Minibinder design against a bacterial RNA 2',3'-cyclic phosphodiesterase

The target was a bacterial RNA 2',3'-cyclic phosphodiesterase.

Target sequence: MDTIRSFIAIKIPDTIQEKLAGIQEKLKQADAHISWVNSENIHLTLKFLGNIQEKQVADIIAAIKESVQNIAPFQLQIGYAGAFPNIRFPRVIWVGVTDDEQNSLKTLQEDLESRLTRLGFESEQGRFQPHLTLGRVRSQKNRSNLLRAIESMTNVWVGEIPVKAIYLVQSELKPTGSEYTDLAEVKILSVK

Starting minibinder: MEALDDYLDALFEEYFREFLLQYYGEEIVEALFNGIVIDEPEEDFIFMRFHFYLEEQGLDELFQ

Modelled complex:
């Protein structure tokens, strides 16, 4: 096996994971058919890379390092439940991520996207909306109840997260679900 | 009984199938329409992109 399925992500502190698990428990009351993300695995995906060759890993890590070399650690606001493509036709249930006043996340994501395109990765064709996936809808069971549950949380605030590192993560799909392994941690250091 | 909702569901799935064929291909269409699980971040990005596709087509309000 010379390919690795991978993505680039920001990790979520335990305290925020616990609050997100609470939101998941409330949403479970809708009794819809949803595959719930283990709250310990909830993360903010910056880029899905798909299959990469092991020989590409060093170049990807270098691109991540360059994307963060001129920024300082920053904060993100976590809140507002929603769904892709929308809450009336929900397929992916998420909690939103709001950037800081300087648009640090947007700047990072756009720079990283540009660098990865130069490495031959396909560019994001649409706009990027940062989100934390809570679960994925598997059937239309109780869709109306799910809609109402999501609507009750469109104004919920969860908290702040510090962004101090960017991770390159390997994903392996197992019978018990996906298993994640960190291929790299790239710390964000002060620009001084 | 909910003939408008059934019509909107069918229309929504028609646009989703067209979107998938345009940007991903038949293998992804078959996987998602047959309930085959694909890798988690990829699935999430597909539906995020479909959200913006609907906006670009002027269809976001129709499916609210």
């Amino acid at each position: 096996m010379d390919t690795i399925r991978s993505f680039i992500a920001i990790k979520i502190p335990d305290t925020i994971q616990e609050k997100l698990a609470g939101i998941q428990e409330k949403l479970k009351q809708a009794d819809a058919h949803i595959s719930w993300v283990n709250s310990e695995n909830i993360h903010l995906t910056l880029k899905f890379l798909g299959n990469i060759q092991e020989k590409q890993v060093a170049d990807i890590i270098a691109a991540i390092k360059e994307s963060v070399q001129n920024i300082a650690p920053f904060q993100l606001q976590i809140g507002y439940a929603g769904a892709f493509p929308n809450i009336r036709f929900p397929r992916v249930i998420w909690v939103g991520v709001t950037d800081d006043e300087q648009n640090s996340l947007k700047t990072l994501q756009e720079d990283l996207e540009s660098r990865l395109t130069r490495l031959g990765f396909e560019s994001e064709q649409g706009r990027f909306q940062p989100h934390l996936t809570l679960g994925r809808v598997r059937s239309q069971k109780n869709r109306s109840n799910l809609l109402r549950a999501i609507e009750s949380m469109t104004n919920v605030w969860v908290g702040e997260i510090p962004v101090k590192a960017i991770y390159l993560v390997q994903s392996e799909l197992k019978p018990t679900g996906s298993e994640y392994t960190d291929l790299a941690e790239v710390k964000i250091l002060s620009v001084k | 009984m909910e003939a408008l909702d059934d019509y909107l569901d069918a229309l929504f799935e028609e646009y989703f199938r067209e979107f998938l064929l345009q940007y991903y291909g038949e293998e992804i269409v078959e996987a998602l329409f047959n309930g085959i699980v694909i890798d988690e971040p990829e699935e999430d990005f597909i539906f995020m992109r479909f959200h913006f596709y609907l906006e670009e087509q002027g269809l976001d309000e129709l499916f609210q």

All structures and binding changes described here were computational predictions rather than experimental observations.

The first step changed binder Asp9, a first-helix residue that formed a salt bridge with target Arg143, to tryptophan (Asp9Trp). The complex was predicted to be about as stable as before, so the starting design remained the reference. Trp9 lay against target Phe89, Pro90, Gln140 and Arg143, while binder Asp5 and Asp6 paired with Arg143, perhaps making up for the lost charge.

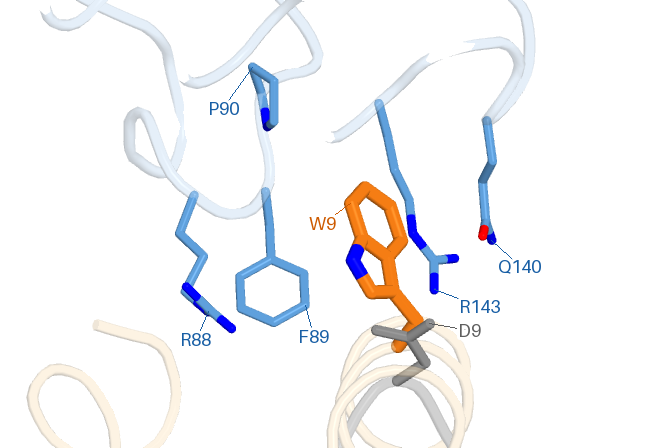
Asp9Trp (old side chain gray, new one orange) with target Phe89, Pro90, Gln140 and Arg143 (blue). Throughout, dashed lines are the polar contacts of just the one model drawn; only those that persist from model to model count as bonds in the text.

Glu42Arg reversed a charge in the binder's third helix, where the glutamate paired with target Arg5 and rested on Phe48. Predicted binding hardly moved, and the change was not kept. Arg42 retained only the Phe48 contact, suggesting that the salt bridge was dispensable.

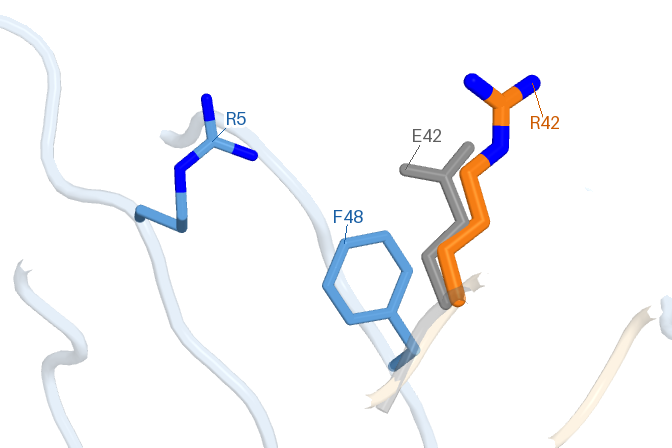
Glu42Arg beside target Arg5 and Phe48.

Leu8Ile altered a first-helix residue that only grazed target Phe89. By the model, the variant was no more or less likely to bind, and the reference stood. Ile8 brushed target Arg88 and Phe89, probably too lightly for its branching to matter.

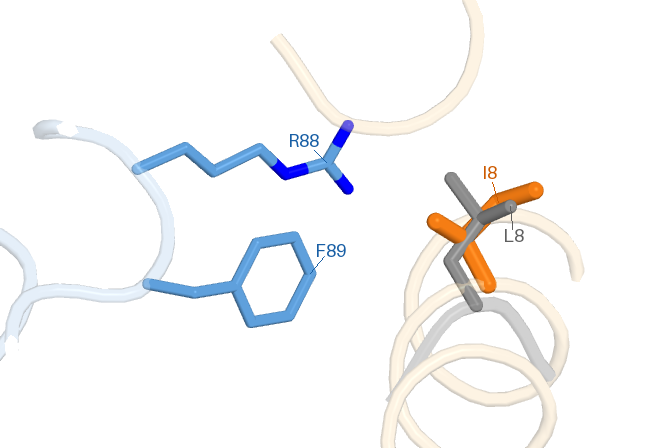
Leu8Ile near target Arg88 and Phe89.

Next came Arg49Lys in the third helix, where the arginine lay against target Glu124 and formed a salt bridge with it. Predicted stability was essentially unchanged, and Arg49 stayed. Lysine made the same bridge, so either positive side chain appeared to serve.

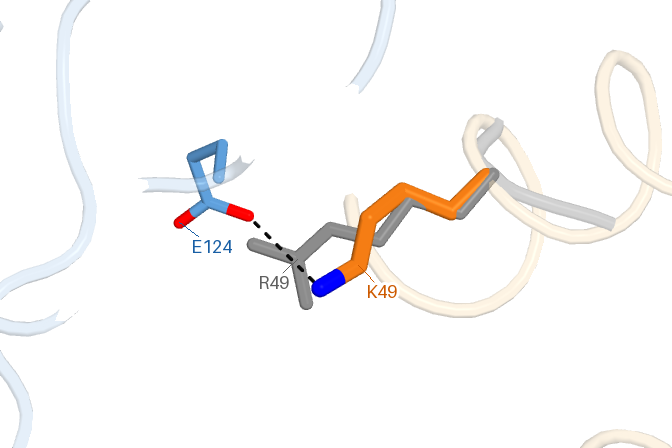
Arg49Lys with target Glu124.

Asp39Tyr, in the loop before the third helix, replaced a residue that paired with target Arg5 and touched Phe48. The variant was predicted to bind about as tightly as the reference and was set aside. Tyr39 leaned on target Leu173 instead, possibly trading a charge pair for comparable hydrophobic contact.

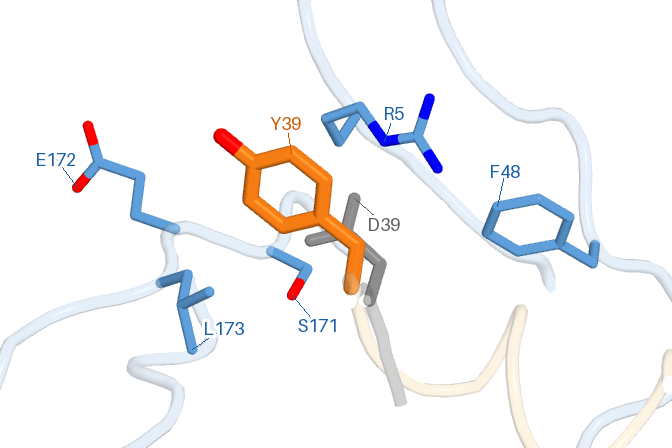
Asp39Tyr with target Arg5, Phe48 and Leu173.

One step combined Asp39Gln, Asp44His, Arg49Tyr and Gln64Tyr. Asp39 and Arg49 paired with target Arg5 and Glu124, and the backbone of terminal Gln64 hydrogen-bonded to target Arg88. Asp44, in the third helix, touched target Val92, hydrogen-bonded to Thr133 and bridged to Arg136. The set was predicted to destabilize the complex greatly and was dropped. Gln39, His44 and Tyr49 hydrogen-bonded to target Arg5, Thr133 and Glu124, respectively, but none formed a salt bridge, and Tyr64 made only glancing contact. The combined loss of charge pairing may have been responsible, though no change could be singled out.

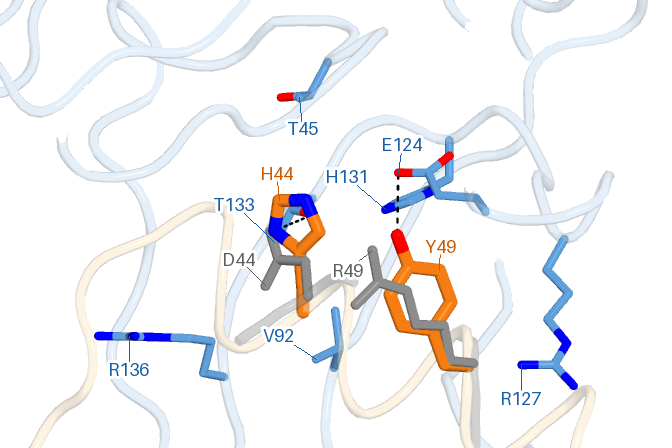
Asp44His and Arg49Tyr with target Glu124, Arg127, His131, Thr133 and Arg136.

Pro41Val changed a residue near the start of the third helix that sat against target Phe7 and Phe48. This variant was predicted to bind more tightly and became the reference. Val41 kept both contacts and reached target Thr45, while binder Phe45 gained contact with target Phe48 and binder Val37 with Leu173. Valine probably filled this largely hydrophobic site better than proline.

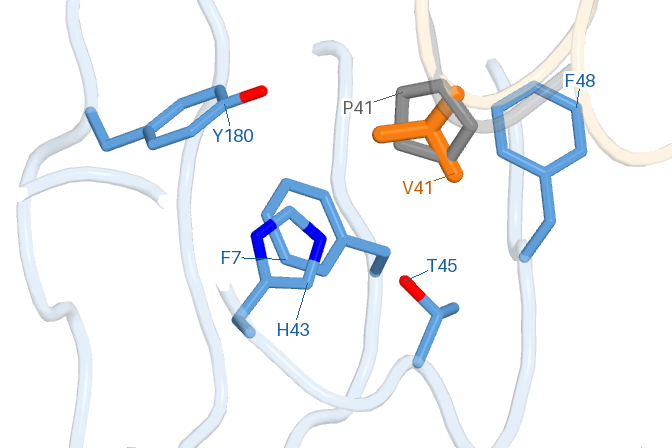
Pro41Val among target Phe7, His43, Thr45, Phe48 and Tyr180.

Asp9Leu, Glu42Asp, Phe45Ile and Phe47Tyr were then tried together. Asp9 and Glu42 paired with target Arg143 and Arg5. In the third helix, Phe45 touched target Thr45, Phe48, Glu124 and Phe128, and Phe47 touched target Phe84, Arg91 and Val92. By the model, the result was much less likely to bind, and it was discarded. Leu9 met target Phe89, Gln140 and Arg143, and Tyr47 kept the old contacts, but Asp42 and Ile45 reached only target Phe48. Binder Asp39 also lost its salt bridge. Looser contact around positions 39 to 45 was a plausible cause.

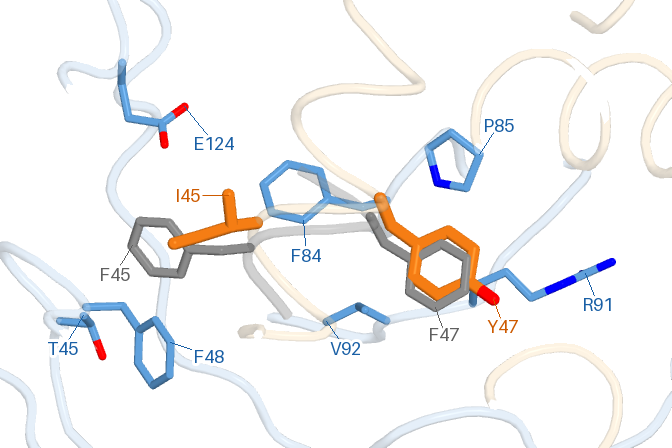
Phe47Tyr and Phe45Ile with target Thr45, Phe48, Phe84, Arg91, Val92 and Glu124.

Glu42Asp was also tested alone, shortening the side chain that met target Arg5 and Phe48. It was predicted to weaken binding sharply and was rejected; it could thus have accounted for the previous result. Asp42 lost the salt bridge, binder Asp39 left target Phe48, and binder Glu40 lost some of its hold on target Arg136. Since arginine had been tolerated here in the starting design, the missing bridge was an insufficient explanation. The short aspartate, which favors helices less, may have unsettled the neighboring residues.

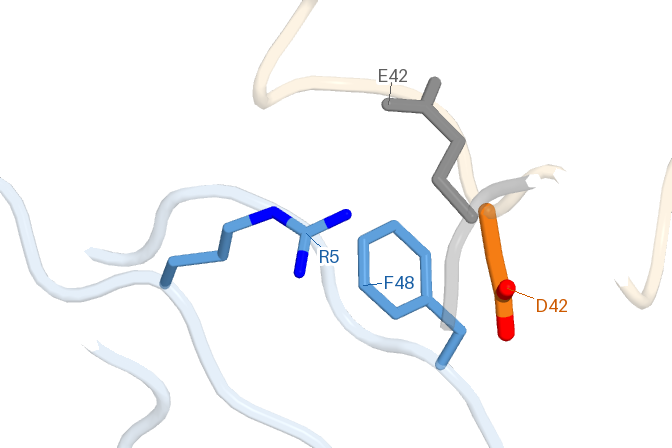
Glu42Asp beside target Arg5 and Phe48.

The next step made Phe12Met, Val37Arg, Phe47Thr and Met48Glu. First-helix Phe12 touched target Pro85 and Phe89, and loop residue Val37 touched Leu173. Phe47 lay on target Phe84, Arg91 and Val92, and Met48 on Phe84, Phe128 and Gln129. Together they left predicted stability about level and were not adopted. Met12 and Arg37 kept the old partners, Thr47 and Glu48 still touched target Phe84, and Glu48 hydrogen-bonded to the Gln129 backbone. New contacts from binder Phe16 and Leu32 to target Arg91 may have offset the reduced packing.

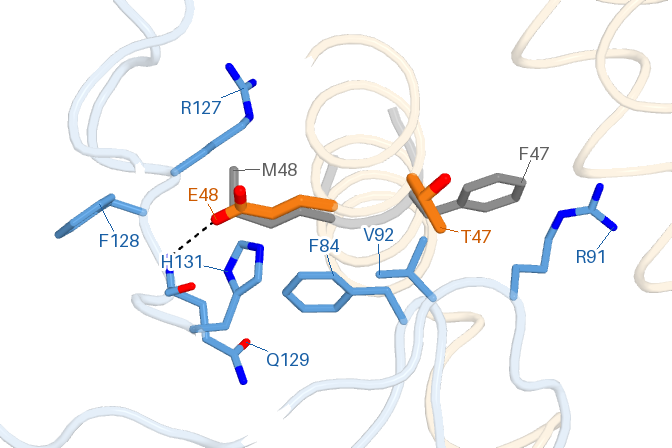
Met48Glu and Phe47Thr with target Phe84, Arg91, Val92, Phe128 and Gln129.

Val41Tyr enlarged the residue lying against target Phe7, Thr45 and Phe48. Much weaker binding was predicted, so valine stayed. Tyr41 kept these contacts and hydrogen-bonded to target His43 and Tyr180, but binder Val37, Glu40 and Glu42 each lost an interaction. The ring was probably too bulky, displacing its neighbors despite making more contacts itself.

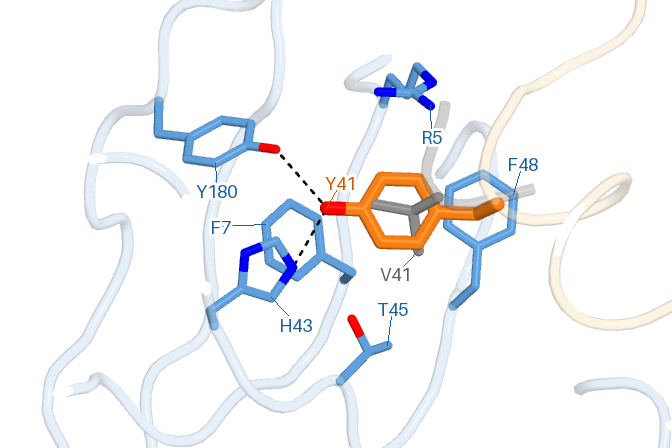
Val41Tyr among target Arg5, Phe7, His43, Thr45, Phe48 and Tyr180.

Leu4Glu, Asp9Leu, Phe12Gln and Val37Pro followed as a group. In the first helix, Leu4 had no consistent partner, Asp9 paired with target Arg143, and Phe12 rested on target Pro85 and Phe89; Val37 touched target Leu173. The group was predicted to stabilize the complex and was carried into the new reference. Leu9 met target Phe89 and Gln140, while Gln12 lay on Phe89 and hydrogen-bonded to its backbone and to Asn86. Glu4 and Pro37 made only faint contact. Binder Asp5 and Leu8 also settled on target Phe89, with Asp5 bridging to Arg143. A closer fit around Phe89 was the likely benefit, though no change was isolated.

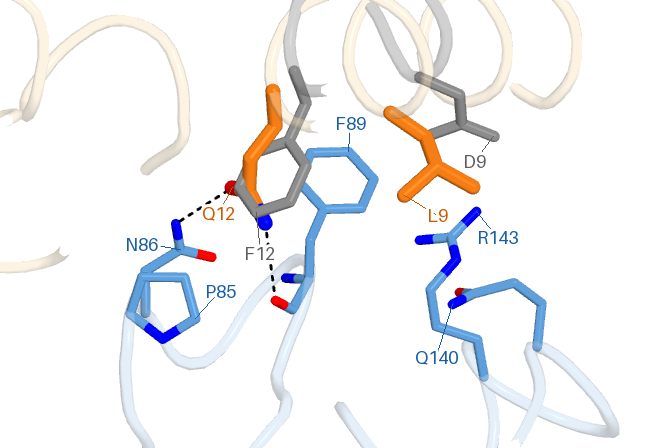
Phe12Gln and Asp9Leu with target Pro85, Asn86, Phe89, Gln140 and Arg143.

Phe45Met removed the ring that touched target Thr45, Phe48, Glu124 and Phe128. The model found binding about equally likely, and phenylalanine was retained. Met45 touched only target Thr45, and binder Phe47 lost target Phe84; the contacts did not explain why this cost so little.

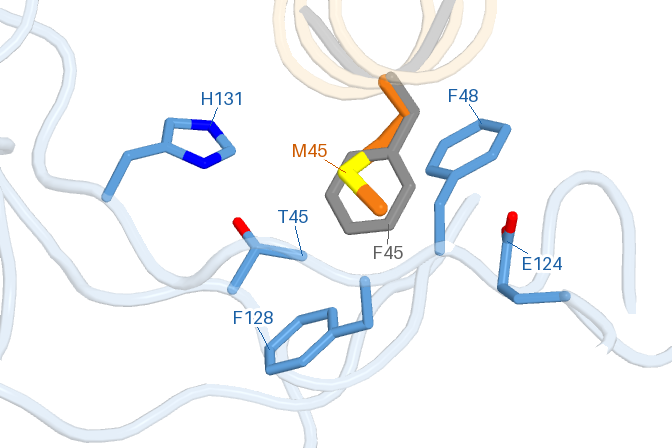
Phe45Met with target Thr45, Phe48, Glu124 and Phe128.

Another step joined Leu9Met, Glu40Asn, Phe45His and Leu54Phe. Leu9 touched target Phe89 and Gln140, Phe45 had the contacts just described, and third-helix Leu54 skimmed target Pro85. Glu40, opening that helix, bridged to target Arg136, touched Leu173 and hydrogen-bonded to Ser178. A large destabilization was predicted, and the reference was kept. Met9 preserved its contacts and Phe54 grazed target Asn86. Asn40 lost its former partners, His45 made only a hydrogen bond to target Glu124, and binder Asp39 lost its salt bridge. Disruption of this stretch probably mattered, but individual effects could not be separated.

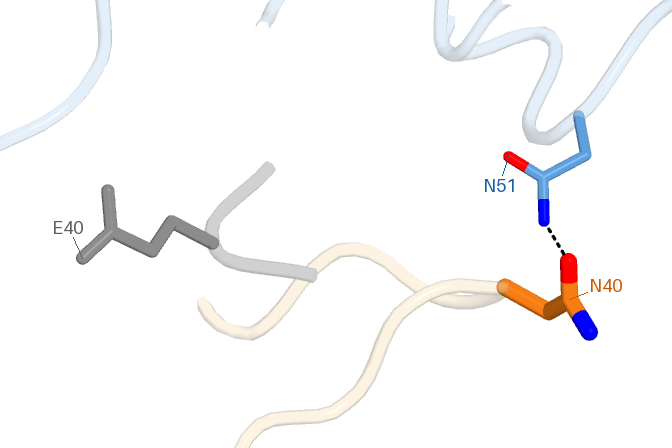
Glu40Asn near target Asn51, with the old binder laid onto the new pose.

His51Ser shrank a third-helix residue that touched target Phe84 and Pro85 and hydrogen-bonded to the Pro85 backbone. It was predicted to make little difference to binding and was not kept. Ser51 still touched Pro85, and a salt bridge from binder Glu55 to target Arg127 perhaps compensated for the lost hydrogen bond and the binder's reduced contact with target Phe128.

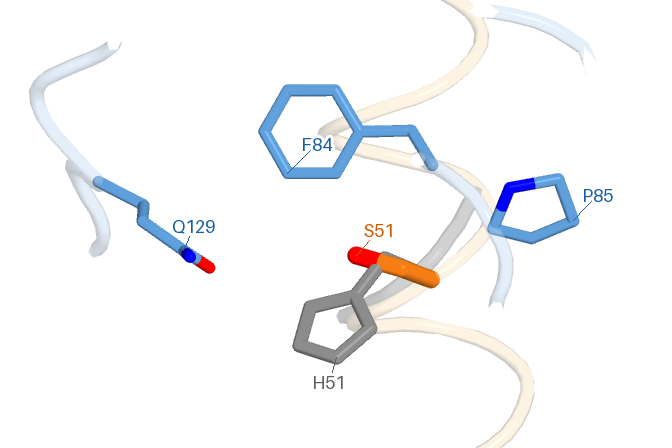
His51Ser with target Phe84, Pro85 and Gln129.

The best design carried Leu4Glu, Asp9Leu, Phe12Gln, Val37Pro and Pro41Val. It was predicted to bind far more tightly than the starting design, with a confidently modelled interface.

Final sequence: MEAEDDYLLALQEEYFREFLLQYYGEEIVEALFNGIPIDEVEEDFIFMRFHFYLEEQGLDELFQ

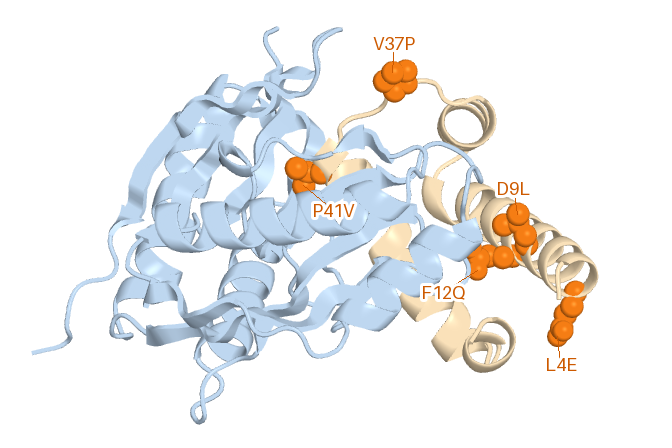
The final complex, with the target pale blue, the binder pale orange and the changed side chains as orange spheres.

The predictions favored a compact hydrophobic residue at binder position 41, with valine against target Phe7, Thr45 and Phe48. Around it, acidic Asp39, Glu40, Glu42, Glu43 and Asp44 met target Arg5, Arg136 and Arg138, and a positive residue at 49 met target Glu124. Binder Phe45, Phe47, Met48 and Phe52 covered the surface around target Phe84, Val92 and Phe128, with some tolerance for substitution at 45, 47 and 48. On the first helix, hydrophobic Leu9 and hydrogen-bonding Gln12 against target Phe89 were favored as part of a group, with binder Asp5 pairing with target Arg88 and Arg143. The predictions argued against bulky tyrosine at 41, short aspartate at 42, and combinations that removed several salt bridges at once.